Researcher: The target is an AlpA family transcriptional regulator from Bradyrhizobium, possibly just one domain of it, and the binder is a nanobody.

Target sequence: MSEVLYLKSAQVRARYGGASDMWIVRRMRDDGFPEPVYFGAQRFWRERDLVTWEKQQIKSPKERPARDMRRVRAAKKVVRA

Starting design: EVQLVESGGGLVQAGGSLRLSCAASGSDSILIISRWYRQAPGKQRELVASIYGNGRTYYVDSVKGRFTISRDNAENTLYLQMNSLKPEDTAVYYCWDFRYGGRFDRYWGQGTQVTVSS

With each chain numbered sequentially, how does the nanobody sit?

Modeller: It covers a helical stretch of the target and the neighbouring loop and strands. In CDR1, Ile30 rests on target Met22, Ile32 on Val25, Met28 and Arg29, and Ile33 on Glu35, which also forms a salt bridge with binder Arg35. In CDR2, Asn54 and Arg56 meet target Asp30. CDR3 lays Phe98, Tyr100 and Phe104 over a largely hydrophobic patch around target Val25 and Met28, while binder Arg106 lies against Tyr38. These structures and all the binding effects, however plausible, are computed predictions rather than measurements.

Researcher: Call the best design at any point the parent. What does Tyr52Pro, in CDR2, do?

Modeller: The modelled interface deteriorates sharply, and the variant has no reliable pose. Tyr52 only grazes target Met28, Arg29 and Glu35, so little direct contact is at stake. Proline restricts the backbone and lacks an amide hydrogen, which may distort the start of CDR2.

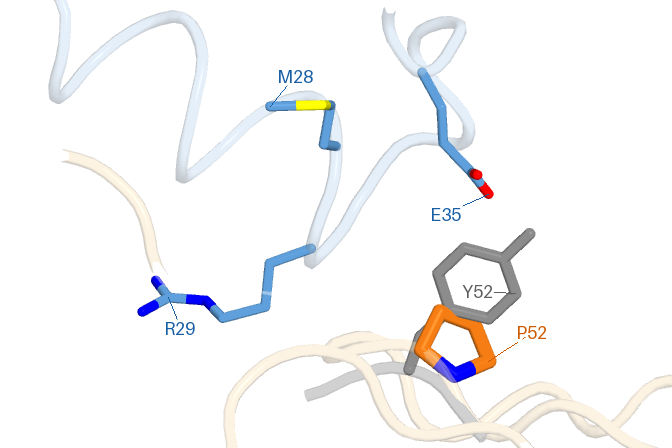
Tyr52Pro is shown on the parent's pose near target Met28, Arg29 and Glu35, with the old side chain gray, the new one orange and target residues blue. Here and below, any dashes link polar atoms that lie close in one sampled model; a bond that most other predictions lack is treated as absent in the text.

Researcher: What about Ile30Leu/Tyr52Glu?

Modeller: The modelled interface deteriorates badly, with no convincing placement. Leucine reshapes the side chain resting on target Met22, and glutamate brings a negative charge near target Glu35. Repulsion is plausible, but the two effects cannot be separated.

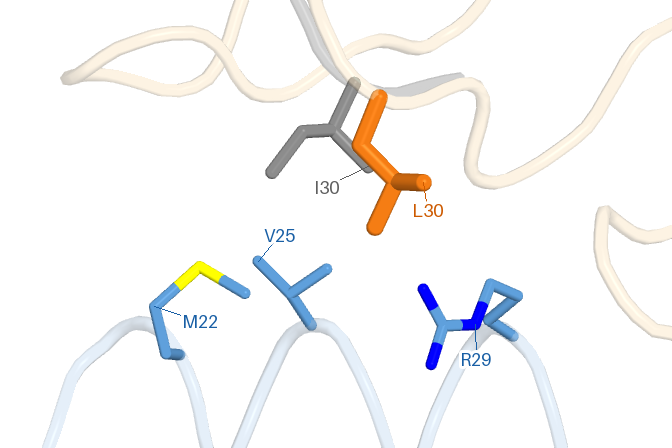
Ile30Leu is overlaid on the parent's pose near target Met22, Val25 and Arg29.

Researcher: How does Phe104Tyr/Asp105Ser, in CDR3, fare?

Modeller: The modelled interface improves, and this becomes the parent. The pose shifts: Tyr104 keeps the packing on target Val25, Met28, Arg43 and Trp45, gives up Asp21 and Ile24, and hydrogen-bonds to Arg43 through the backbone. Binder position 105 makes no lasting contact either way, though it loses a charge, so either mutation could contribute.

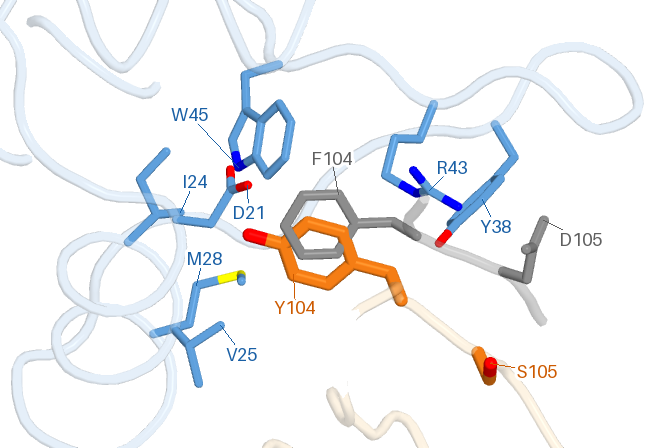
Phe104Tyr/Asp105Ser is shown with target residues including Val25, Met28, Arg43 and Trp45.

Researcher: And Ile33Ser, in CDR1?

Modeller: It makes the modelled interface deteriorate severely, leaving the pose uncertain. Ile33 packs against target Glu35. Serine could offer that carboxylate a hydrogen bond, but in this parent it apparently cannot make up for the lost bulk.

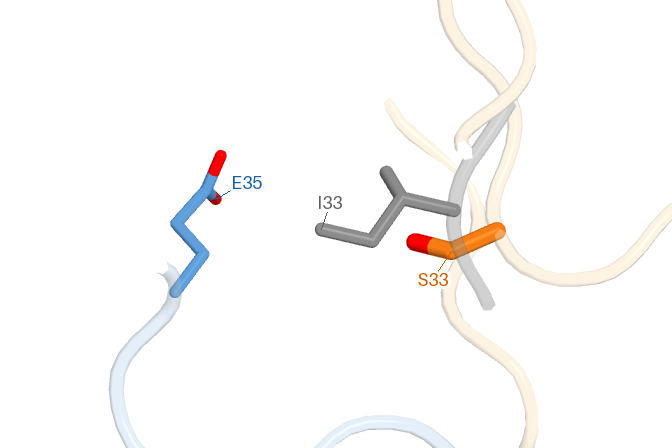
Ile33Ser is overlaid on the parent's pose beside target Glu35.

Researcher: What happens with Ile32Val/Arg56Ser?

Modeller: The modelled interface deteriorates greatly, and no dependable pose emerges. In this parent, Ile32 sits on target Val25 and Met28, while Arg56 merely brushes Gly32. The shorter valine may underfill the hydrophobic contact, though losing the arginine could also matter.

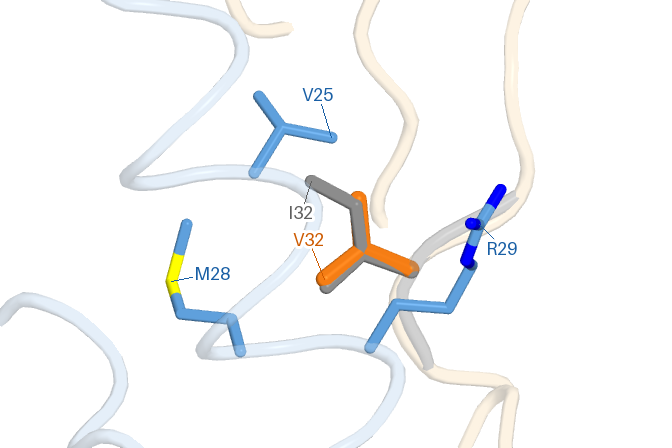
Ile32Val appears on the parent's pose with target Val25, Met28 and Arg29.

Researcher: What of Arg35Glu/Arg56Lys?

Modeller: There is a large deterioration in the modelled interface, and the binder finds no settled position. Lysine keeps the charge of Arg56, near target Gly32, whereas Arg35Glu replaces the salt-bridge partner of target Glu35 with another acid. That reversal is the likelier cause, although it is not isolated.

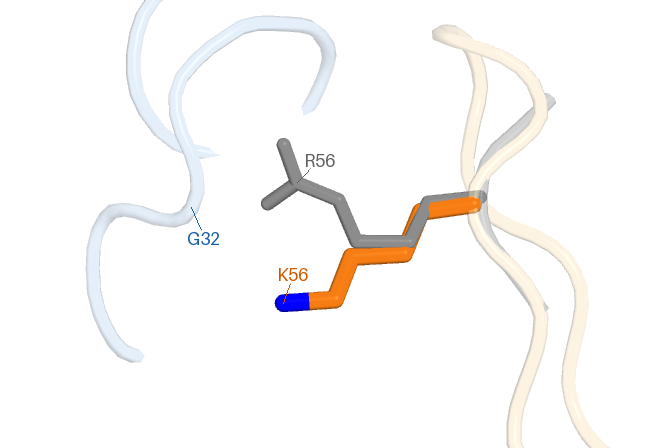
Arg56Lys is overlaid on the parent's pose near target Gly32.

Researcher: How about Tyr52Leu?

Modeller: The modelled interface deteriorates steeply, without a trustworthy pose. In the current parent, Tyr52 hydrogen-bonds to target Glu35. Leucine's side chain cannot, and neither proline nor charged glutamate is a side-chain donor, so this site may need one.

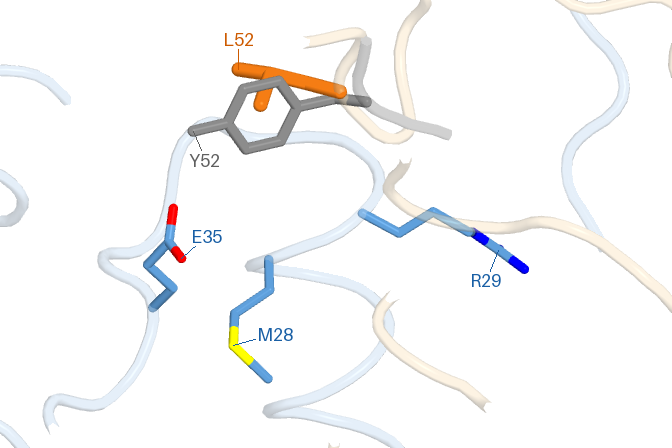
Tyr52Leu appears on the parent's pose with target Met28, Arg29 and Glu35.

Researcher: What comes of Ile32Tyr/Gly53Tyr?

Modeller: The modelled interface deteriorates drastically, and the placement is unresolved. One bulky ring replaces the isoleucine on target Val25 and Met28, and another replaces a glycine that skims Arg29. Either might crowd the target helix.

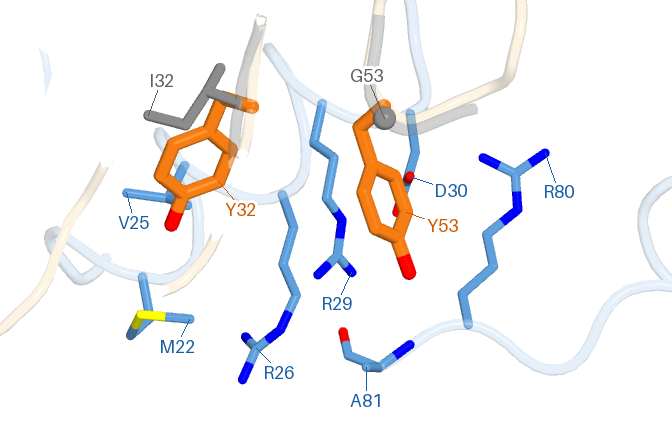
Ile32Tyr/Gly53Tyr is overlaid on the parent's pose near target residues including Met22, Val25, Arg29 and Asp30.

Researcher: And Leu31Ile/Ile33Ser, both in CDR1?

Modeller: With this pair the modelled interface improves, and both mutations are carried forward. The pose shifts, and Ser33 hydrogen-bonds to target Glu35 where isoleucine only packed. Binder Phe98 gains contact with that glutamate, while Tyr52 loses its hydrogen bond to it. Ile33Ser alone does badly in the same parent, so here it depends on Leu31Ile. Both leucine and isoleucine hardly reach target Arg29, so contacts do not explain the rescue; isoleucine's branching may alter the loop's shape.

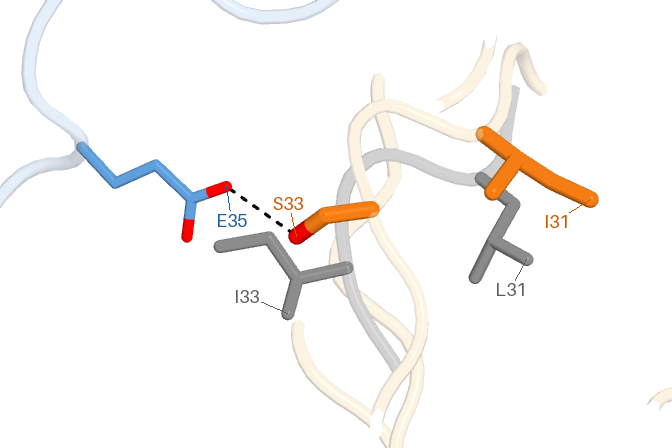
Leu31Ile/Ile33Ser is shown with target Glu35.

Researcher: What does Ile30Leu/Arg35Tyr do?

Modeller: The modelled interface deteriorates heavily, with no credible pose. Neutral tyrosine cannot keep the salt bridge to target Glu35, and leucine again changes the shape presented to Met22. Either could be responsible.

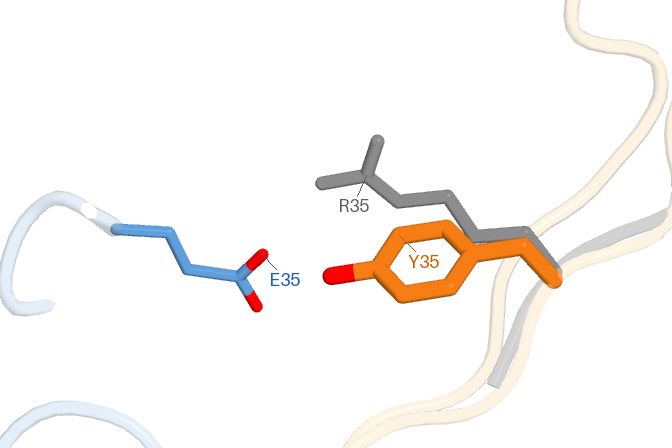
Arg35Tyr is overlaid on the parent's pose beside target Glu35.

Researcher: What about Tyr104Phe by itself?

Modeller: The modelled interface deteriorates. Phenylalanine retains the packing on target Val25, Met28 and Arg43, and the backbone hydrogen bond to Arg43, but loses Trp45. Binder Tyr100 gains a hydrogen bond to target Asp21, which does not compensate. Only a hydroxyl is removed, so I infer that it helps seat the ring against Trp45 in this pose.

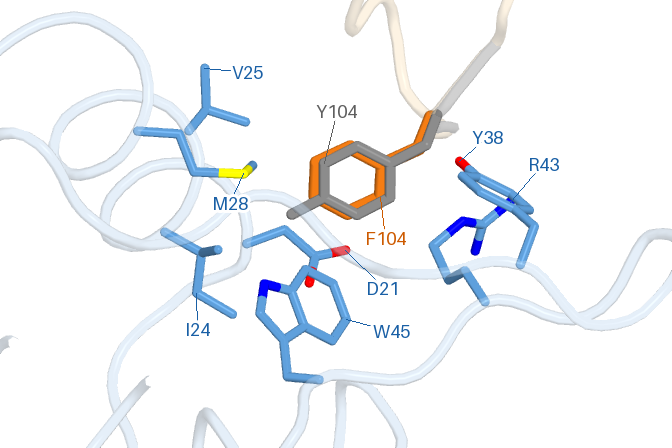
Tyr104Phe is shown with target residues including Val25, Met28, Arg43 and Trp45.

Researcher: And Gly53Glu, in CDR2?

Modeller: The modelled interface deteriorates sharply, and no pose is well supported. Gly53 lies at the edge of target Arg29, which might seem to invite an acid. But target Asp30 is also close, and the loop may need glycine's small size or backbone freedom.

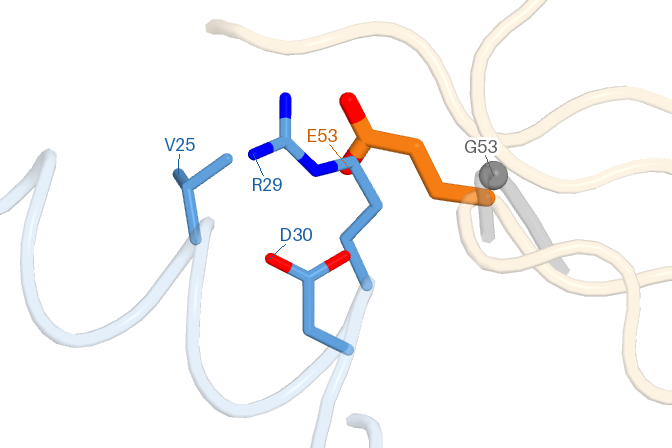
Gly53Glu appears on the parent's pose with target Val25, Arg29 and Asp30.

Researcher: How do Gly53Glu/Tyr104Phe behave together?

Modeller: Together they make the modelled interface deteriorate severely, with the pose again undetermined. Each is unfavorable alone, and the glutamate near target Arg29 is enough to unsettle the pose. Removing the hydroxyl from the ring beside target Trp45 offers no rescue.

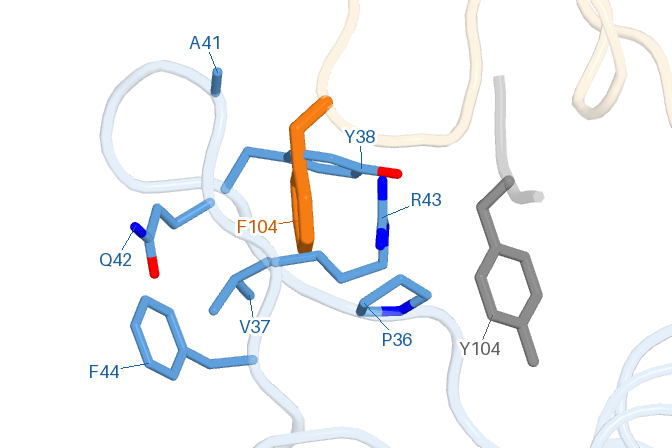
Tyr104Phe is overlaid on the parent's pose near target residues including Pro36, Tyr38 and Arg43.

Researcher: What about Gly53Ser/Tyr104Trp?

Modeller: The modelled interface deteriorates greatly. Ser53 only brushes target Met28 and Arg29. Trp104 keeps tyrosine's packing partners, adds Asp21 and Ile24, and hydrogen-bonds to Asp21, while binder Arg106 gains a bond to the backbone of target Gly40. However, the pose shifts and the backbone bond to Arg43 goes. So do binder Arg35's salt bridge, Ile32's packing on Val25 and Asn54's bond to the Asp30 backbone. The local gains seem to cost more elsewhere, though either mutation could drive the shift.

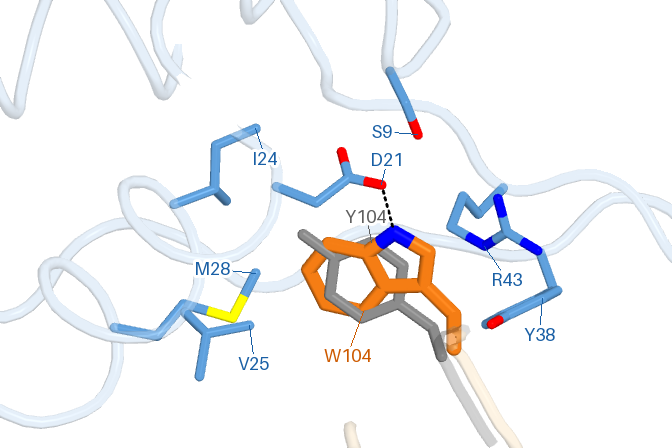
Tyr104Trp is shown with target residues including Asp21, Ile24, Val25, Met28 and Arg43.

Researcher: What is the effect of Ile31Leu/Gly55Asn?

Modeller: A large deterioration of the modelled interface, with no reliable placement. Ile31 scarcely meets target Arg29 and Gly55 has no regular partner, so direct contacts explain little. The variant restores the Leu31 and Ser33 combination that fares badly earlier, but losing a CDR2 glycine may also contribute.

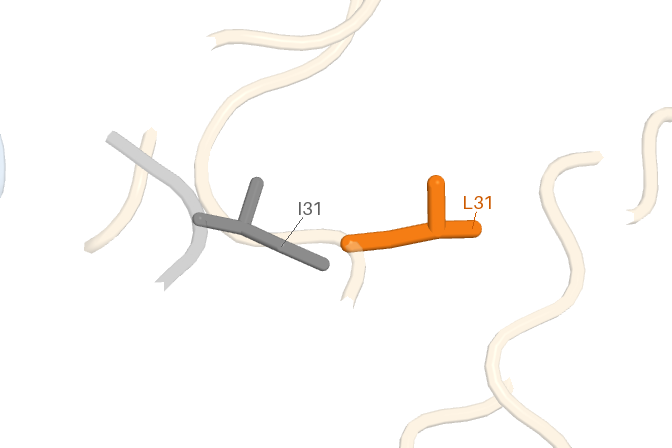
Ile31Leu appears on the parent's pose, with no target residue close enough to draw.

Researcher: And Ile32Ala/Ser33Ala?

Modeller: Here the modelled interface deteriorates badly, and the pose is unclear. Ala32 removes most of the side chain covering target Val25 and Met28, and Ala33 removes the hydroxyl that bonds to Glu35. Both losses probably matter, but their shares are unknown.

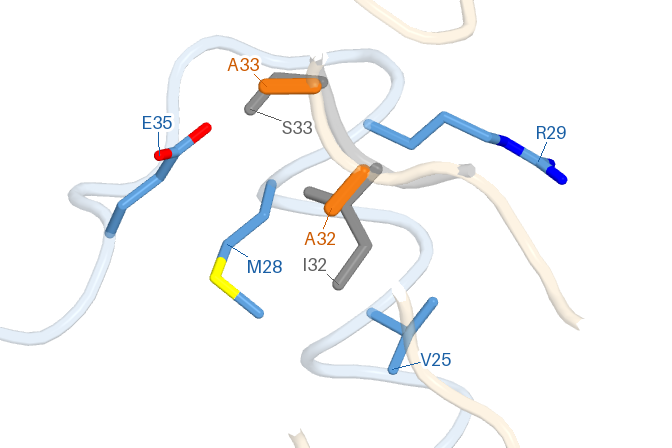
Ile32Ala/Ser33Ala is overlaid on the parent's pose with target Val25, Met28, Arg29 and Glu35.

Researcher: What does Tyr52Arg do?

Modeller: The modelled interface improves, and the mutation is kept. In this parent, tyrosine only grazes target Met28, Arg29 and Glu35. Arginine packs against Glu35, forms a salt bridge with it, and hydrogen-bonds to the backbone of target Met28 and Phe33. Its long, positively charged side chain appears to supply both the reach and the donors that proline, glutamate and leucine lack.

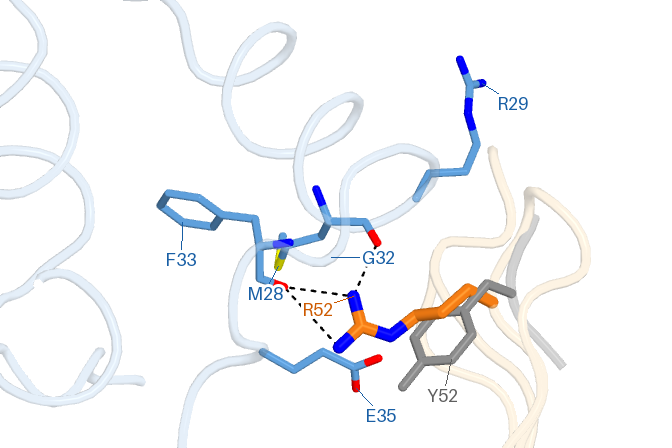
Tyr52Arg is shown with target Met28, Arg29, Gly32, Phe33 and Glu35.

Researcher: Which design is best overall?

Modeller: This variant, which carries Leu31Ile/Ile33Ser/Tyr52Arg/Phe104Tyr/Asp105Ser. Its modelled interface is greatly improved over the start and is predicted with confidence.

Final design: EVQLVESGGGLVQAGGSLRLSCAASGSDSIIISSRWYRQAPGKQRELVASIRGNGRTYYVDSVKGRFTISRDNAENTLYLQMNSLKPEDTAVYYCWDFRYGGRYSRYWGQGTQVTVSS

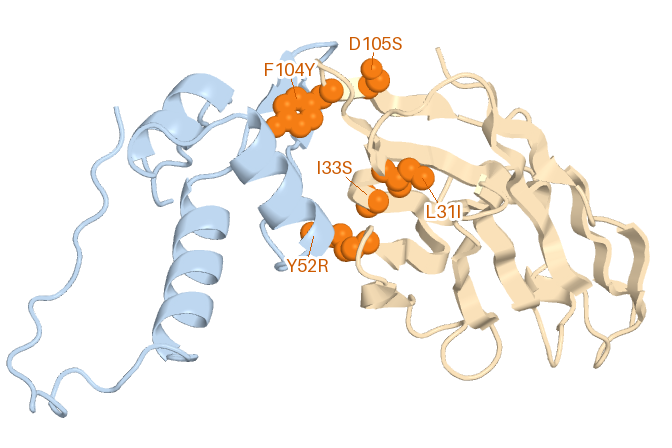
The whole final complex is shown with the target pale blue, the binder pale orange and the side chains that differ from the start as orange spheres.

Researcher: So what does this target want from a binder?

Modeller: The predictions favor positive charges and hydrogen-bond donors around target Glu35: binder Arg35, Arg52 and Ser33, with the serine accompanied by Ile31. They also favor hydrophobic cover over target Met22, Val25 and Met28, supplied by binder Ile30, Ile32, Phe98 and Tyr100. At binder position 104, tyrosine is preferred to phenylalanine, its ring reaching target Arg43 and Trp45. Binder Asn54 holds the backbone of target Arg29 and Asp30, and Arg106 rests on Tyr38.

They disfavor proline or leucine at binder position 52 and glutamate in place of Gly53. Acids facing target Glu35, and any replacement of binder Ile32, Arg35 or Gly53, also look risky, although most of that evidence comes from paired mutations. Extra contacts at one position are not expected to help if the pose moves and loses its other anchors.